# Interface variants of a minibinder against ribose-phosphate diphosphokinase

Target, ribose-phosphate diphosphokinase from the Patescibacteria group: MNHVAVYSGSSNTLLSKNLATRLNAYLAKVEISRFSNGEARVWVREEKVPKTAIIVQSLSKPVDEHIVEFCLLADAVHRLGATDLIAVIPWLGYSKQDKVFRTGEPLSVKVIAKMLQVVPVQRLLTFDLHNLAILGFFEIPVINVSARHLFAQHFKKIVDNNTLVAAPDEGSVKSSTSFAQELGVPIVYMDKKRDLKTGDVKVIGISRPVRGSNIVIIDDMIVTGSTIMETARYLKRSGARSIHVGATHLLYVGNVQKLIDKSNFDSVVTTDTITPDKSYPAIKILPVADLVAVELENQTV

Starting minibinder, 80 residues: SDEEARRRQRATLRRGLRFLRALMQIARDFIRDGDPDWDFYKGALIESLRKYRRRVRRYVRGRFWRRFDRLYRKVIRVMQ

Folding the sequences together gives this model.
Amino acid sequence: MNHVAVYSGSSNTLLSKNLATRLNAYLAKVEISRFSNGEARVWVREEKVPKTAIIVQSLSKPVDEHIVEFCLLADAVHRLGATDLIAVIPWLGYSKQDKVFRTGEPLSVKVIAKMLQVVPVQRLLTFDLHNLAILGFFEIPVINVSARHLFAQHFKKIVDNNTLVAAPDEGSVKSSTSFAQELGVPIVYMDKKRDLKTGDVKVIGISRPVRGSNIVIIDDMIVTGSTIMETARYLKRSGARSIHVGATHLLYVGNVQKLIDKSNFDSVVTTDTITPDKSYPAIKILPVADLVAVELENQTV
Amino acid sequence: SDEEARRRQRATLRRGLRFLRALMQIARDFIRDGDPDWDFYKGALIESLRKYRRRVRRYVRGRFWRRFDRLYRKVIRVMQ
């Protein structure tokens, strides 16, 4: 691995360090700061670069700054001579902004995809994209890695004859079914109605009894958590014994403490695709560096 | 060297075929499910694949190209 180096942006430096260690790759010296007018200042403190460069930058808050920082870092590495640039973007900010929702609004993810490709990046690796069709906005291979196996390994410890996976909404049925199959447990579907005037969502039924059960809910992301908390409340009222939630991306927006203090969750599990804004000891974080490393090694052999 | 160039072509081909198969499955899933957004995304996916094909052609020749192009054409047919 002497022919590979890892270049970390500011958004997820621990993941970058762990990835470099796992790959037995050099973790390059990168300085990131601001000029007095607020412009990003990026300096790769290396005289030479190997042919293969892995650039790590989650597009988490502050999202727009991290996008520009990525572009500047990629340009610096490219100018130093790297020819095989691999972007590891664990959380692809703007990826949920995947269509024109109202006349006059942009197709945001398409614009951001073009920006990310301003430097000739050869491949992009990300996790659990909300909508796989956005791959059409990239002109390079995009590798979408699933964290499902990480959650299955983690939650296997609590599986018993009374364990069920709950699909939190219709959009998650396919992914929840795959997860339930991997975990070896049955699935329960939530029947929900949305009031089109107010946007309020009510659970109106479930596809099987949940009394005495341990419920596991998996999703690609948690933004505010309000929908998942309503689901948990309904399941608890229906007799569920415990409720465990996993999400690949926890965005850490709004009142994250509410997921801990005012929820019916017996555990909350996420990954390190997004670095938290502060410590939340009650939230378990599953590292993804090994998943990234395995994926990158499979492509070099 | 010729051996090194063949190794690079083989690696490029492997990555390309894997990506093409993933996109084909995505298209099949959208079509099977009757997803109302398919017509919106279909054009972007085809255009992206056309541009990607041109990139691969710069680096991959002969039998490696024929393998890539064969799967490419199959994927385009699935999307249309």

The site centred on target residues N131 to I143, a largely hydrophobic stretch bordered by K99, L107, R123, K174 and the target's C-terminal end. Binder helices 1 and 2 covered it. All structures were predicted, and every effect on binding was computed rather than measured. Each step was made on, and compared with, the best design so far, called the baseline.

## The aromatic contacts and positions away from the site

Step 1, F19->M/F40->N, replaced two binder phenylalanines: F19 in helix 1 lay against target I140, P141 and V142, and F40 in helix 2 against target K99 and L107. Predicted binding was much weaker, and the binder could not be placed reliably. Loss of broad hydrophobic surfaces was the likely cause, although the two effects could not be separated.

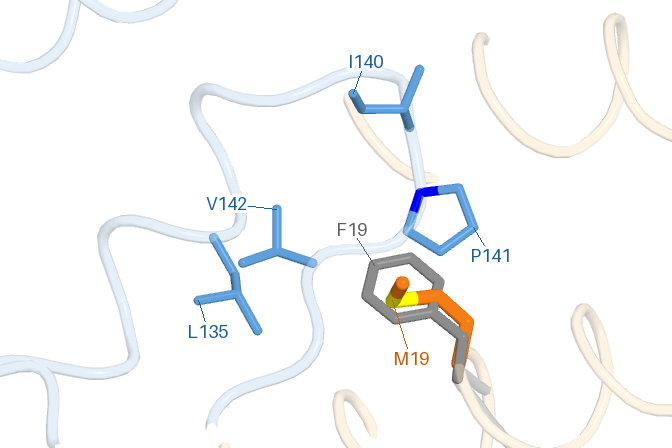
F19->M, overlaid on the baseline pose beside target L135, I140, P141 and V142, with the old side chain gray, the new one orange and target residues blue. These views use one predicted model apiece and draw its polar contacts as dashes; the text follows the consensus of the predictions, so the two can differ.

Step 2, M79->L, altered a helix 3 residue with no persistent target contact. The variant underperformed badly in silico and had no dependable binding mode. Interface contacts did not explain this.

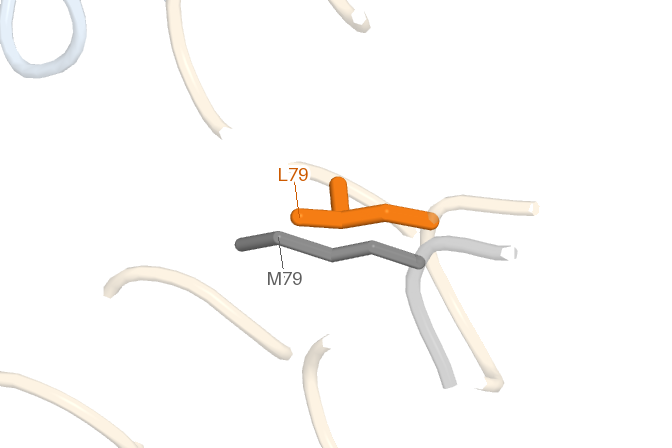
M79->L, with no target residue near enough to show.

In step 3, Y59->L changed a helix 2 residue that also lacked a stable target contact. Predicted binding was essentially unchanged, and the edit was not kept. Leucine did not engage the target either, suggesting that this position contributed little.

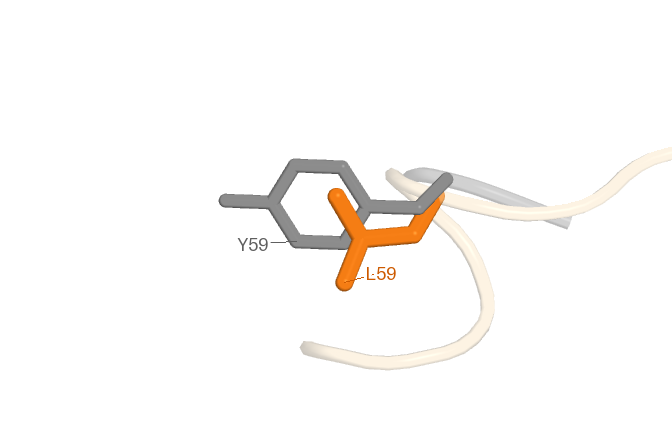
Y59->L, with no target residue near enough to show.

Step 4, Y41->V, removed a helix 2 tyrosine that hydrogen-bonded to target N131 and the D98 backbone while resting on A133 and F137. Predicted binding weakened sharply, and no reliable complex emerged. Valine, short and without a hydroxyl, presumably could neither cover the hydrophobic patch nor supply the hydrogen bonds.

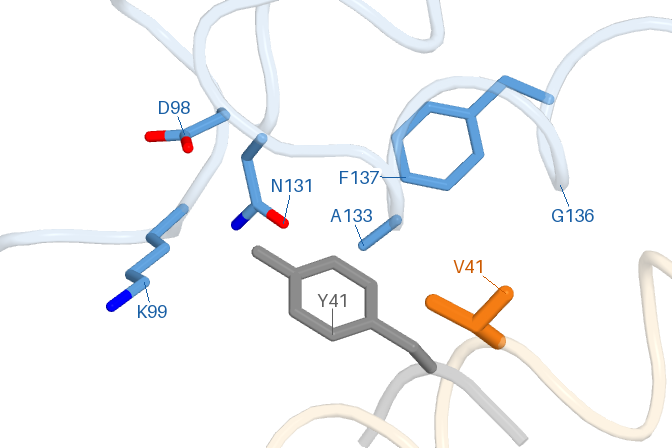
Y41->V among target D98, K99, N131, A133 and F137.

## Helix 1 and the charged rim

Step 5 combined R8->K/R18->E in helix 1. Binder R8 sat near the similarly charged target K51, and R18 formed a salt bridge with target E295. The variant performed on a par with the baseline in silico and was set aside. K8 remained near target K51, E18 only grazed target Q299, and binder R15 lost its packing against Q299. The salt bridge appeared dispensable, as solvent-exposed ion pairs often are.

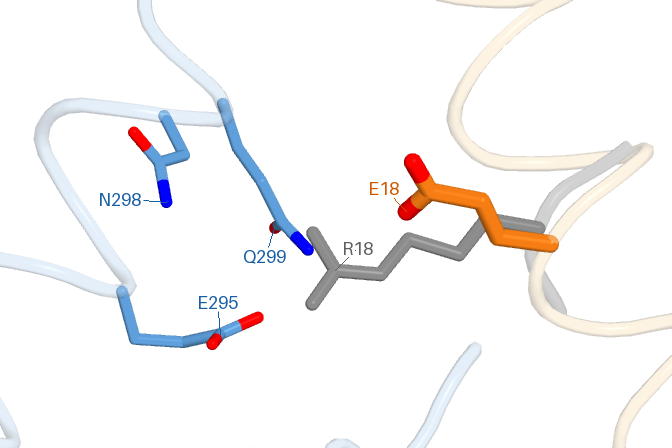
R18->E near target E295, N298 and Q299.

In step 6, I26->W/D33->Y changed a helix 1 isoleucine resting on target L132 and an aspartate paired with target K174. Predicted binding was far weaker, with the binder's position left uncertain. Tryptophan may have crowded L132, tyrosine could not preserve the salt bridge, and either might have been responsible.

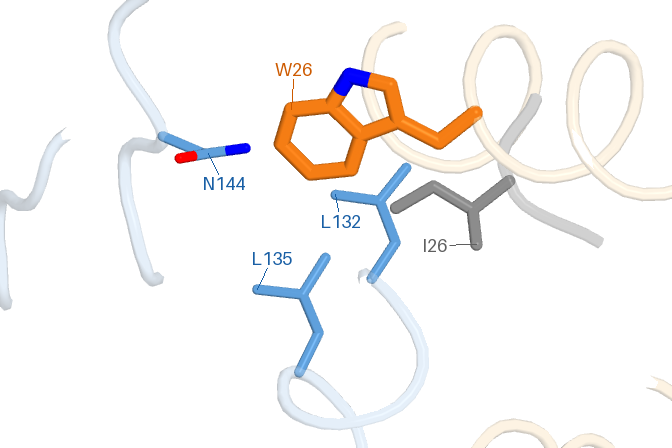
I26->W near target L132, L135 and N144.

## The central hydrophobic stretch and its borders

Step 7, F19->V/L45->Y, replaced the binder ring lying on target I140, P141 and V142, along with a helix 2 leucine touching target G136. This pair greatly underperformed in silico and yielded no trustworthy pose. Valine may have covered too little surface, or tyrosine may have been too bulky where the helix passed the glycine backbone.

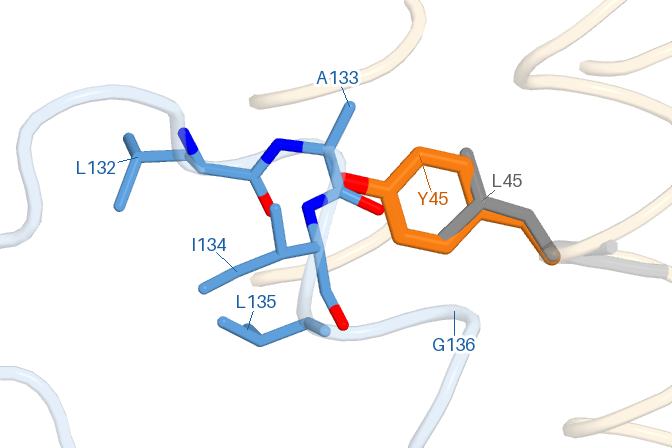
L45->Y, overlaid on the baseline pose beside target L132 to G136.

Step 8 introduced R32->D/S48->R. Binder R32 in helix 1 lay near the positive target K174, while S48 in helix 2 touched target G136 and hydrogen-bonded to the F138 backbone. Much weaker predicted binding followed, without a well-defined complex. Since aspartate should have relieved repulsion from K174, a long arginine replacing a small, backbone-bound serine was the likelier cause, though it was not tested alone.

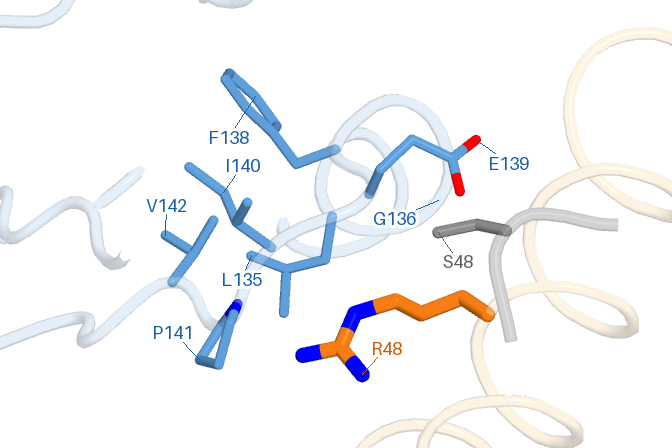
S48->R beside target G136, F138 and E139.

In step 9, E4->Q/R18->I altered a helix 1 glutamate with no lasting target contact and the arginine paired with target E295. Predicted binding stayed about level, and neither edit was retained. Neither new side chain held a target contact, again suggesting that the E295 salt bridge mattered little.

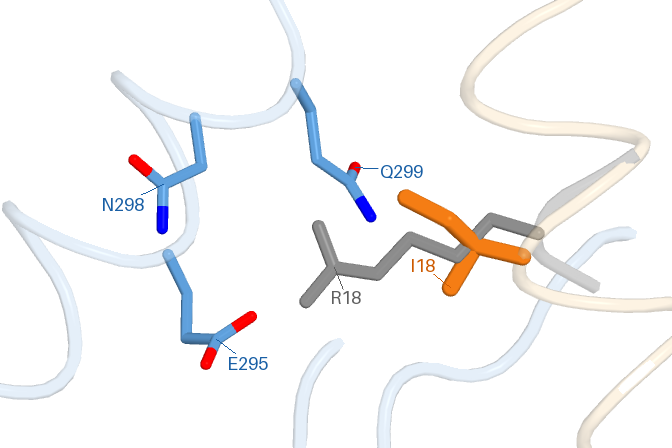
R18->I near target E295, N298 and Q299.

Step 10, F30->H/Y41->T, changed both binder rings on target A133, including the tyrosine that also reached target D98, N131 and F137. The variant underperformed by a wide margin in silico and could not be positioned with confidence. Given step 4, losing Y41 probably sufficed, leaving the effect of histidine unknown.

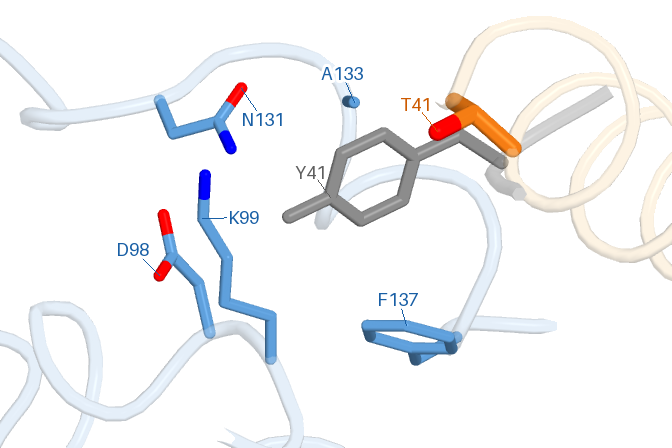
Y41->T, overlaid on the baseline pose beside target D98, N131, A133 and F137.

Step 11 made two helix 2 edits, A44->F/S48->N. Binder A44 touched target F137, and S48 engaged target G136 and the F138 backbone. Predicted binding was much stronger, and the variant became the baseline. F44 reached target L107 and K110 as well as F137, while N48 hydrogen-bonded to the G136 backbone and lay against F138 and E139. The ring plausibly filled space that alanine had left empty, and the compact amide suited the exposed backbone, but neither contribution was isolated.

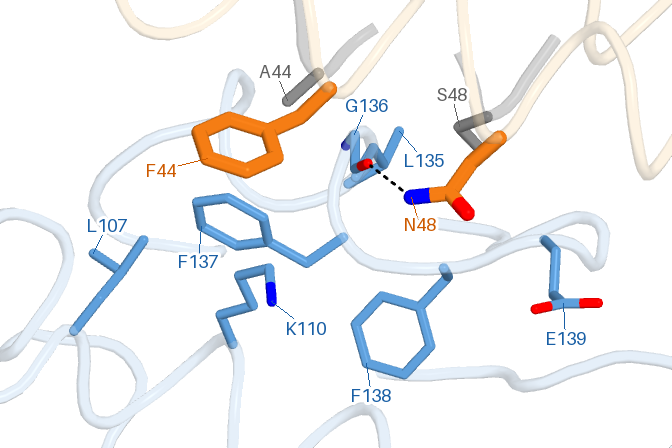
A44->F/S48->N with target L107, K110 and L135 to E139.

In step 12, Y41->K replaced the binder tyrosine spanning target D98, N131, A133 and F137. It fell far below the new baseline in silico, with no reliable placement. Although long and able to donate hydrogen bonds, lysine did not substitute, implying that this site favored a rigid ring with a polar tip.

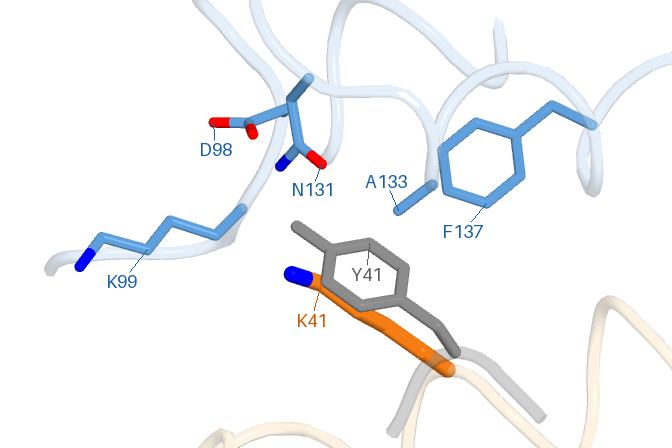
Y41->K among target D98, K99, N131, A133 and F137.

## The contacts at target R123, L132 and G136

Step 13, R15->I, changed a helix 1 arginine that lay against target Q299 and the like-charged R123, and hydrogen-bonded to the Q299 backbone. The variant outperformed the baseline in silico and replaced it. I15 nestled against target R123, P141 and Q299. Binder E4 gained a salt bridge to target K51, binder R8 was no longer near that lysine, and binder R7 met target V301. Trading charge repulsion for hydrophobic contact probably outweighed the lost hydrogen bond.

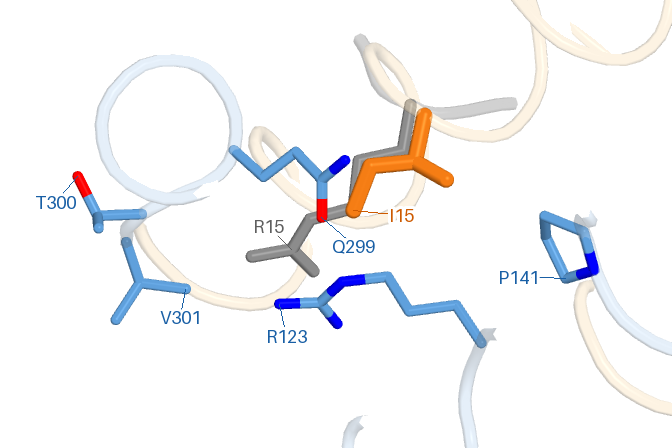
R15->I beside target R123, P141, Q299 and V301.

Step 14, I26->V/L45->A, shortened two binder residues: I26, then touching target L132 and L135, and L45, on target G136. Predicted binding was stronger, and both edits were kept. V26 retained only L132, and A45 scarcely reached G136. Binder R18 gained contact with target I143, and N48 added a hydrogen bond to the target F137 backbone. However, binder K51 approached the positive target K114, and R7 lost target V301. Smaller side chains may have let the helices settle more closely, consistent with the poor predictions for bulky residues here in steps 6 and 7, though all these edits were paired.

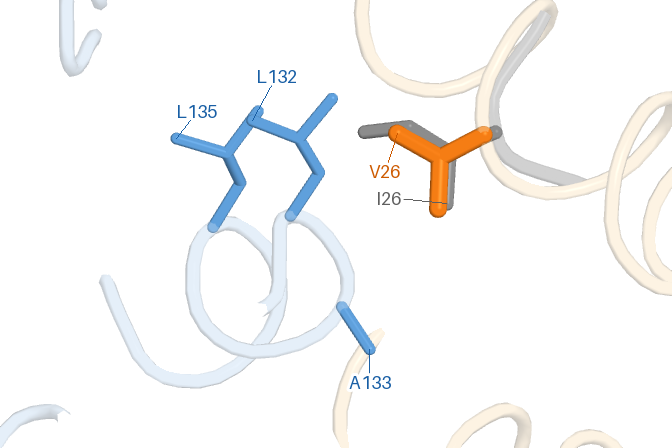
I26->V near target L132, A133 and L135.

## The interface as a whole

The best design carried R15->I/I26->V/A44->F/L45->A/S48->N and far outperformed the starting design in silico.

Its sequence was: SDEEARRRQRATLRIGLRFLRALMQVARDFIRDGDPDWDFYKGFAIENLRKYRRRVRRYVRGRFWRRFDRLYRKVIRVMQ

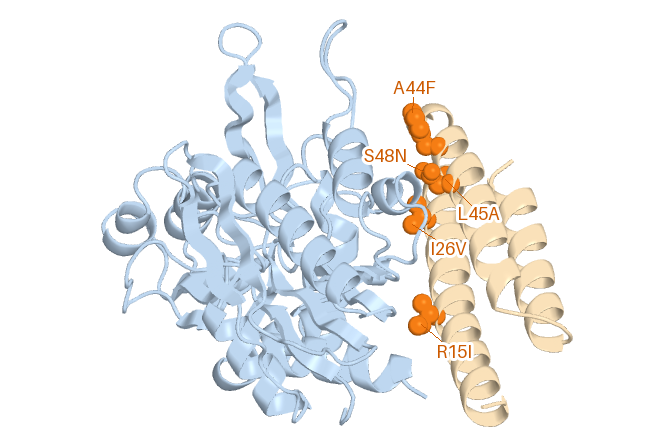
The final complex, with the target pale blue, the binder pale orange and side chains differing from the start shown as orange spheres.

The predictions favored an aromatic binder face over the target's hydrophobic stretch. Evidence was clearest for Y41, which combined ring packing with hydrogen bonds. Paired edits also supported F19 on target I140 to V142, and F40 and F44 around target L107. The preferred design had a branched hydrophobic residue at binder position 15, smaller side chains at 26 and 45, and a compact hydrogen-bonding residue at 48. It retained salt bridges to target K99, E139, K174 and E295, although the last seemed optional.

The predictions disfavored replacing binder Y41, placing positive charge beside target R123 and, for unexplained reasons, M79->L. Less certainly, they argued against removing the rings at binder positions 19 and 40, or introducing bulky side chains at 26, 45 and 48.